# Design review: a minibinder against a Cryobacterium HPr family phosphocarrier protein

The binder covers a partly helical surface on an HPr family phosphocarrier protein from Cryobacterium. A nonpolar patch of isoleucine, valine, leucine and alanine lies next to a serine, and beside it is a more polar stretch bearing histidines.

Target sequence: MFQQRATVRLPHGIHSAIAHRLHHAASHFSSSVFLRWGGETASLRSIVAVLALGIQVGTEIEILGDGTDEVEAVGAVAAMIQSTTDA

Starting binder: HREEVRRRLEPIAEGGIRRQEALQRGGTIEEKQRHLRELAEQLAAYANPRIARLVRGALEALVRVVAAFGPVDIDIFRPVLEEIIEMIVASQ

In silico complex, binder last:
């Protein structure tokens, strides 16, 4: 298992379009990827759980990966979250 | 039965999609947001407390999308509602 902290720089936080893109990006890796914030953990396989975290810009969250490509998977998700553009 | 719960939830979700589509053609931001919150309560009524919290949280995130971007993209909204139905049905 590998974990990394990331500060959300997306201007509108992890909103519905971002949640869908994170889900799809994670599907390219064999590892399971999770976001953790506020004592709650959401798998990127569940768009509903990710949205329910309510993560907004400026929030520091944990990204957790568990699998053979966990470092790469967490890194890709972290890069998307720390981006300053929703694209 | 899980099938009976699904048969009750599917029309609620489809009606929700149709209402948002209609509101995108002429509704105010407030009307779109109010409908999403009402839809959340309709769906949450079938859910245990844990799943109800997830349903309300997810739909509230969509309420924020309306404030920031205007309409909710139906191609994003439908999969969210489908996942909500599956979570509720699986919990029965």
């Amino acid at each position: 298992m590998f974990q990394q902290r990331a500060t959300v720089r997306l201007p509108h936080g992890i909103h519905s379009a971002i949640a869908h893109r994170l889900h799809h990006a994670a599907s390219h890796f064999s590892s399971s990827v999770f976001l953790r914030w506020g004592g709650e953990t959401a798998s990127l396989r569940s768009i509903v759980a990710v949205l329910a975290l309510g993560i907004q810009v400026g929030t520091e969250i944990e990204i957790l990966g568990d699998g053979t490509d966990e470092v790469e998977a967490v890194g890709a998700v972290a890069a998307m979250i720390q981006s300053t553009t929703d694209a | 039965h899980r099938e009976e719960v699904r048969r009750r939830l599917e029309p609620i979700a489809e009606g929700g999609i149709r209402r948002q589509e209609a509101l995108q053609r002429g509704g105010t931001i407030e009307e779109k947001q109010r409908h999403l919150r009402e839809l959340a309560e309709q769906l949450a009524a079938y859910a245990n407390p844990r799943i109800a919290r997830l349903v309300r949280g997810a739909l509230e995130a969509l309420v924020r999308v309306v404030a920031a971007f205007g309409p909710v993209d139906i191609d994003i909204f439908r999969p969210v509602l489908e996942e909500i139905i599956e979570m509720i049905v699986a919990s029965q």

The binder meets this surface with helices 3 and 4 and the loop between them. All structures and outcomes described here come from computational prediction and assessment of the interface, and none is measured. Each variant is built on and compared with the reference, meaning the best design so far, initially the starting binder.

## Helices 3 and 4 around target S46 and V48

The first variant is A58->L + R64->N, both in binder helix 3. A58 rests against target V48 and L51, while R64 only grazes target G54 and Q56. With these substitutions in place, the binder is predicted to underperform the reference by a wide margin. No reliable bound arrangement emerges. Leucine may be too large for the space alanine occupies, but its effect cannot be separated from that of R64->N.

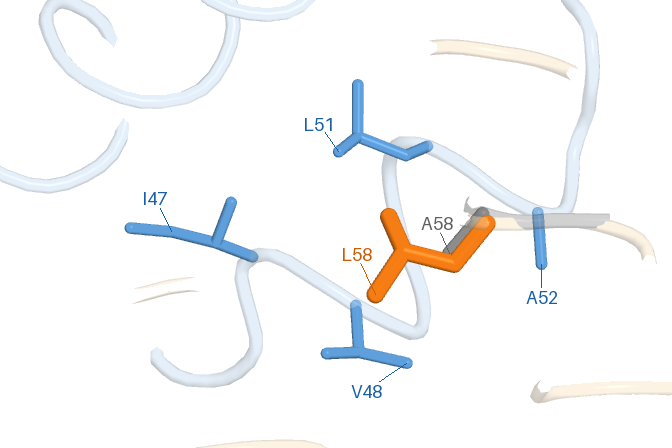
Binder A58->L is overlaid on the reference pose, with the old side chain gray, the new one orange and target I47, V48, L51 and A52 blue. Each close-up shows one of several predicted models, with close polar atoms joined by dashes; a bond that most other predictions lack is treated as absent in the text.

In binder helix 4, P79->L + E83->I replaces a proline with no consistent target contact and a glutamate that lies against target S46 and V48. E83 also hydrogen bonds to target S46 and the backbone of I47 and V48. The pair is expected to lower affinity sharply, and the binder cannot be placed with confidence. A likely cause is that isoleucine's side chain cannot form those hydrogen bonds.

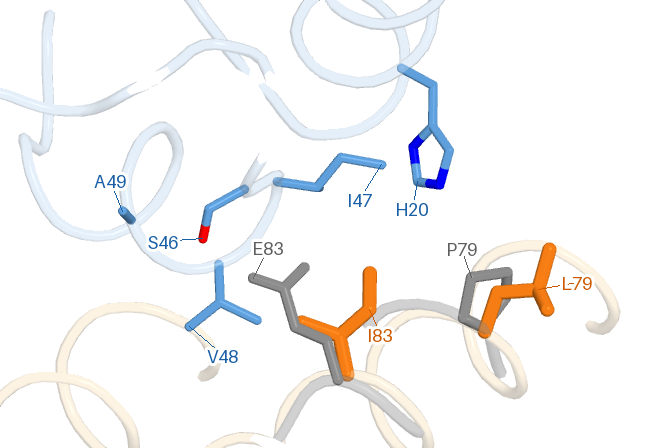
Binder P79->L + E83->I is overlaid on the reference pose beside target H20, S46, I47, V48 and A49.

V80->F + E83->W puts aromatic rings in place of the same glutamate and of binder V80, which lightly touches target I47, V48 and L51. Modelled binding moves far downward, and the complex is left uncertain. Lost hydrogen bonds and crowding could both contribute.

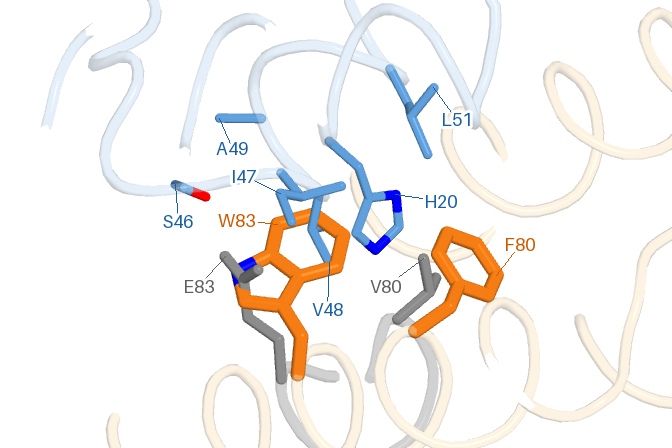
Binder V80->F + E83->W is overlaid on the reference pose beside target H20, S46, I47, V48, A49 and L51.

L62->M + E83->G changes a helix 3 leucine that brushes target S16 and removes the side chain that bonds to target S46. For this variant, predicted binding deteriorates greatly, with no dependable placement. Glycine adds no bulk, so the missing carboxylate or a less stable helix is a more plausible cause than crowding at binder position 83.

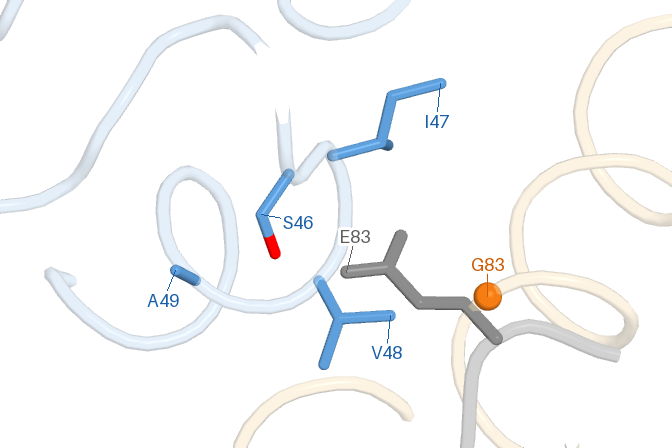
Binder E83->G is shown with target S46, I47, V48 and A49.

A68->E + E83->N alters binder A68, which sits against target H12 at the end of helix 3, and trades the hydrogen-bonding glutamate for an amide. With both in place, the modelled binder appears to fall far short of the reference. Its position on the target is unresolved. Asparagine is polar but may lack the reach and charge of glutamate, and A68->E could carry its own cost.

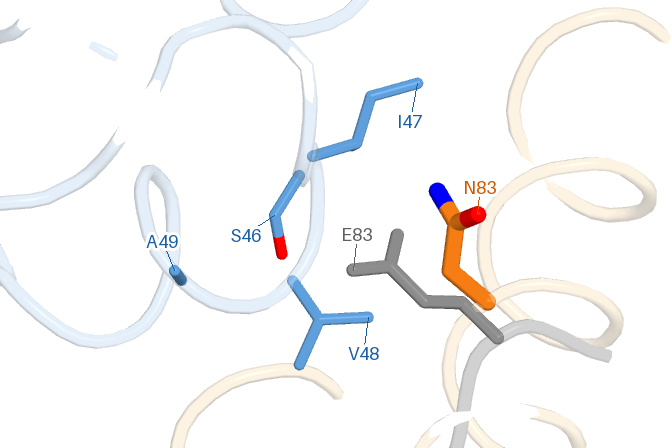
Binder E83->N is shown with target S46, I47, V48 and A49.

## The span from target H12 to A52

F69->S + I84->R replaces two nonpolar binder residues: F69 in the loop, against target H12 and H15, and I84 in helix 4, against target V48. The substitutions are expected to lower affinity severely, and they yield no trustworthy complex. Serine would cover little of the histidines and arginine would bring charge to a nonpolar patch, so either could be responsible.

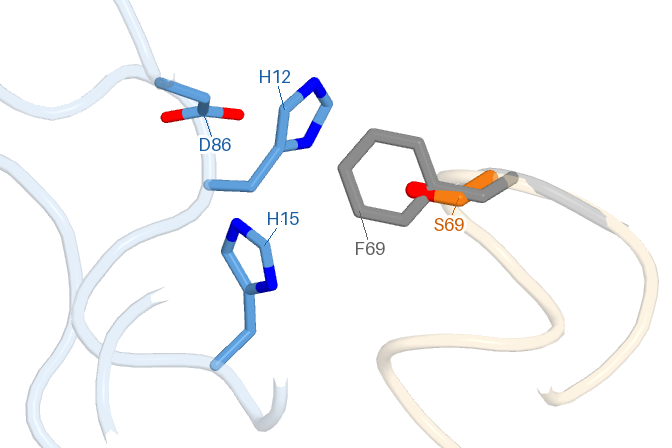
Binder F69->S is overlaid on the reference pose beside target H12, H15 and D86.

L62->F changes only the helix 3 leucine that skims target S16. Per the model, binding moves upward. Binder F62 settles against target S16 and L51, and binder V80 now also packs against L51. The larger ring probably fills spare room between the two target helices. This variant becomes the reference.

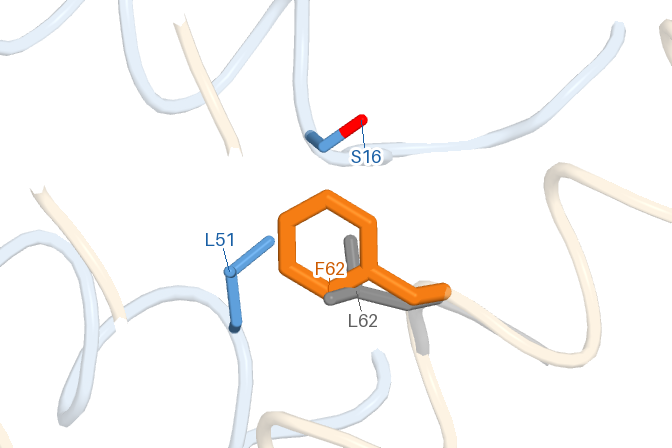
Binder L62->F is shown with target S16 and L51.

G57->N + A58->G alters neighbors in binder helix 3, where G57 grazes target L51 and A52, and A58 rests on target V48. For this variant, computed binding deteriorates. N57 gains contact with target A52, but G58 only skims V48, L51 and A52. Losing alanine's methyl group may cost more than asparagine adds, and glycine also tends to loosen a helix.

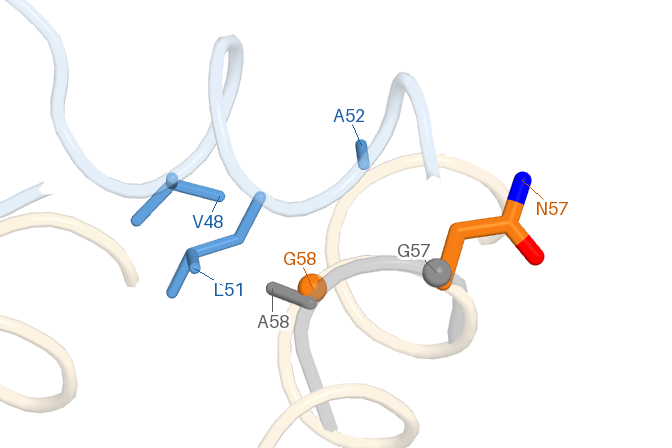
Binder G57->N + A58->G is shown with target V48, L51 and A52.

A58->F + E83->W enlarges two binder residues that touch target V48, one of them the hydrogen-bond partner of target S46. With these in place, the binder is predicted to trail the reference badly, and no clear binding mode is found. The rings may crowd V48, while tryptophan cannot accept hydrogen bonds as glutamate does.

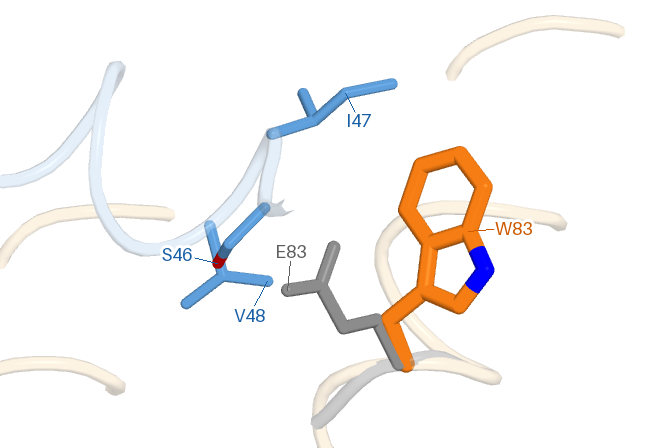
Binder E83->W is overlaid on the reference pose beside target S46, I47 and V48.

A67->G removes a methyl group from binder helix 3 at a site with no lasting target contact. It is expected to leave affinity about intact. Glycine makes no regular contact either, which probably explains the indifference, and the reference keeps A67.

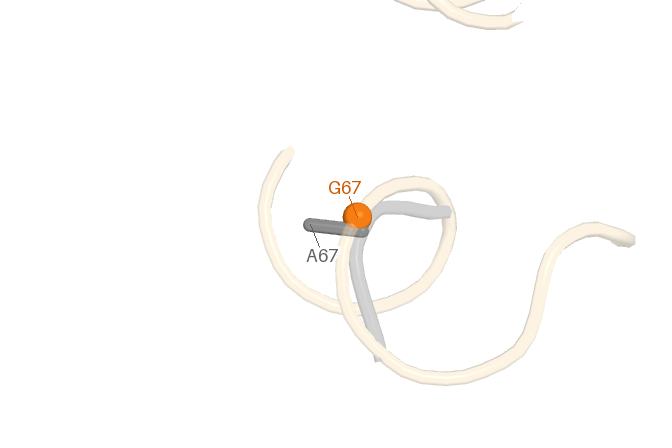
Binder A67->G is shown with no target residue near enough to draw.

G57->W + V65->H changes two lightly engaged helix 3 residues, G57 near target L51 and A52, and V65 near target H15 and S16. Predicted binding moves steeply downward. Yet W57 lies against target A52 and H65 hydrogen bonds to target S16, so the contacts do not explain the loss. New contacts alone are no assurance of a better design.

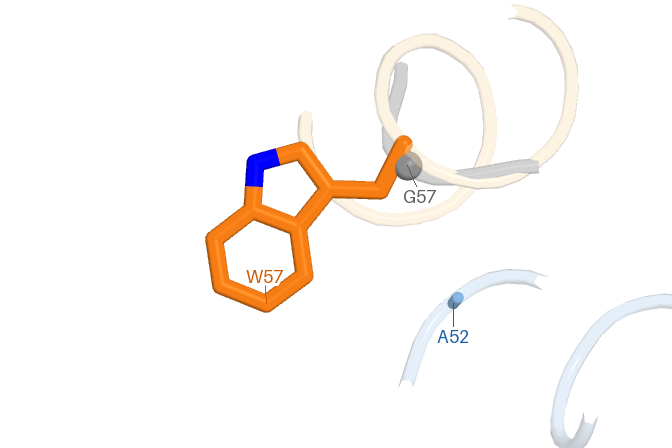
Binder G57->W is shown with target A52.

## The binder loop, helix 4 and the interface margins

H1->S + F69->L changes the binder's first residue, which has no stable target contact, and the loop ring that covers target H12 and H15. For this variant, modelled binding improves. L69 keeps both histidine contacts, binder V65 now packs against target H15, and S1 remains unengaged. A smaller nonpolar side chain may let this edge sit closer, although neither substitution is tested alone. Both join F62 in the new reference.

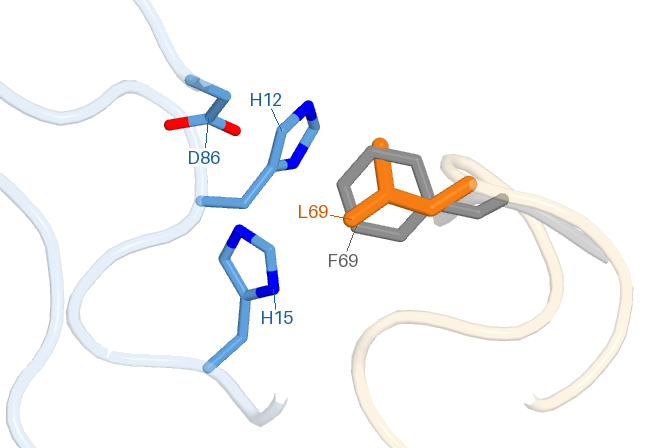
Binder F69->L is shown with target H12, H15 and D86.

R53->Q removes a charge from a helix 3 position that has no persistent contact with the target. With it in place, the binder is predicted to roughly match the reference. Glutamine is similarly uninvolved, suggesting that the charge matters little here, and the substitution is not kept.

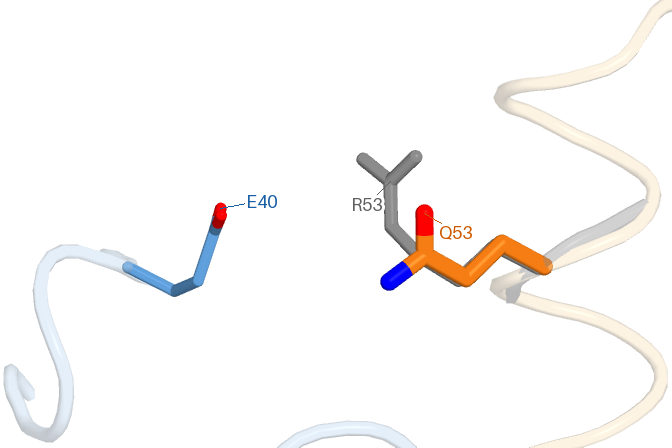
Binder R53->Q is shown with target E40.

E83->V changes only the binder glutamate that bonds to target S46 and the I47 and V48 backbone. It is expected to lower affinity drastically, and the binder again has no convincing placement. This isolates position 83 as enough to cause such a loss. Glutamate probably caps the start of the target helix, where exposed backbone NH groups favor a negatively charged acceptor. That reading also fits the isoleucine, tryptophan, glycine and asparagine variants.

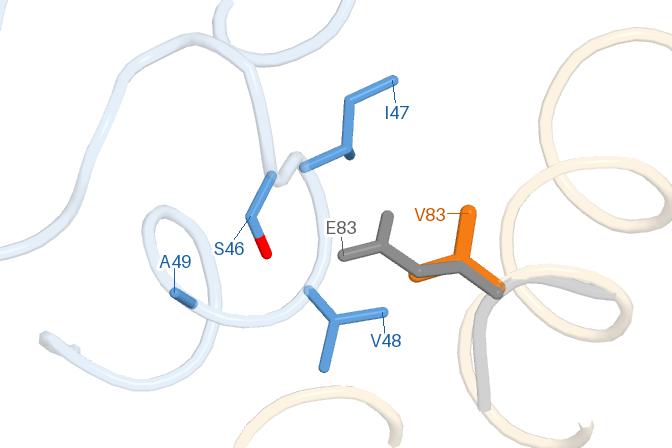
Binder E83->V is overlaid on the reference pose beside target S46, I47, V48 and A49.

R64->T + L69->D replaces binder R64, in glancing contact with target L51, G54 and Q56, and the loop leucine on target H12 and H15. Per the model, binding moves far downward. Neither new residue holds a target contact, and binder V65 loses its packing on H15. Together with the serine variant, this suggests that a short polar side chain serves position 69 poorly, though R64->T may share the blame.

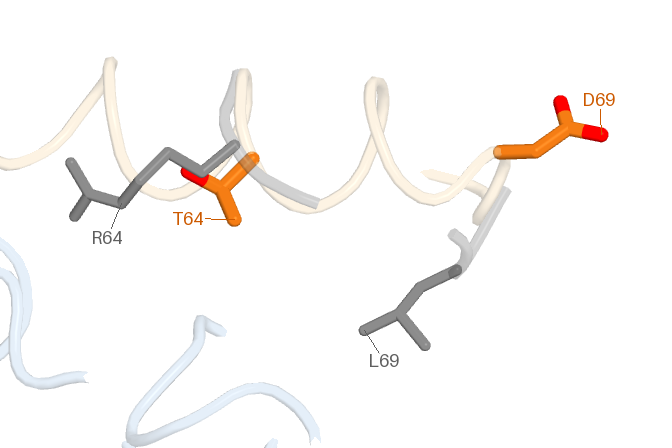
Binder R64->T + L69->D is shown with the reference binder overlaid on the new pose and no target residue near enough to draw.

V55->I + P79->L changes one residue in binder helix 3 and one in helix 4, neither in regular contact with the target. For this variant, predicted binding improves. I55 remains unengaged and L79 just reaches target H20, so contacts explain little of the gain. Replacing proline may steady helix 4, or isoleucine may improve the binder's internal packing. The result also suggests that E83->I drives the loss in the earlier pairing with P79->L. Both V55->I and P79->L enter the reference.

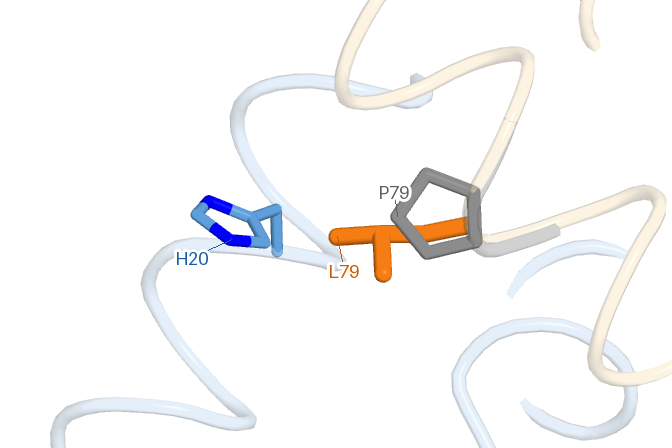
Binder P79->L is shown with target H20.

R53->Y puts an aromatic ring in place of the helix 3 arginine, which still holds no target contact. With it in place, the binder appears about level with the reference in computed binding. Tyrosine finds no steady partner, consistent with a position outside the interface, and R53 stays.

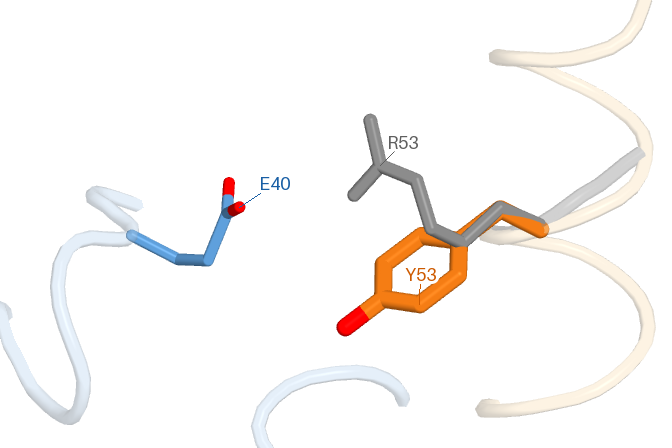
Binder R53->Y is shown with target E40.

## The whole interface

The best design carries H1->S + V55->I + L62->F + F69->L + P79->L. It is predicted to bind far better than the starting binder, and its interface is modelled with confidence.

Final binder: SREEVRRRLEPIAEGGIRRQEALQRGGTIEEKQRHLRELAEQLAAYANPRIARLIRGALEAFVRVVAALGPVDIDIFRLVLEEIIEMIVASQ

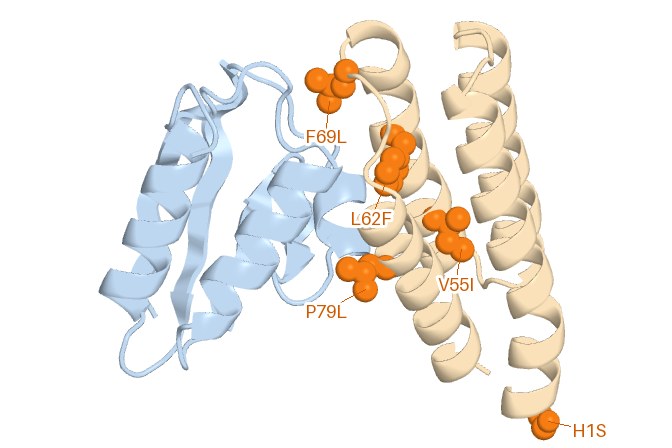
The final complex is shown with the target pale blue, the binder pale orange and the side chains that differ from the start as orange spheres.

The predictions most clearly favor glutamate at binder position 83, hydrogen bonded to target S46 and the backbone of I47 and V48. Around it they favor nonpolar cover: binder A58, I84 and M87 on target V48, binder A61 on target L51, and phenylalanine at position 62 spanning target S16 and L51. On the histidine side, the preferred design has binder L69 on target H12 and H15, V65 on H15, and I76 on S16, A17 and H20. Support for binder A61, I76 and M87 rests on contacts alone, and I55 and L79 are favored only as a pair.

Binder positions 53 and 67 tolerate the substitutions tried without gain. The predictions argue strongly against replacing E83. More tentatively, because the evidence comes from paired substitutions, they favor keeping position 57 small, keeping alanine at 58 and valine at 65, and avoiding polar or charged side chains at 69 and 84.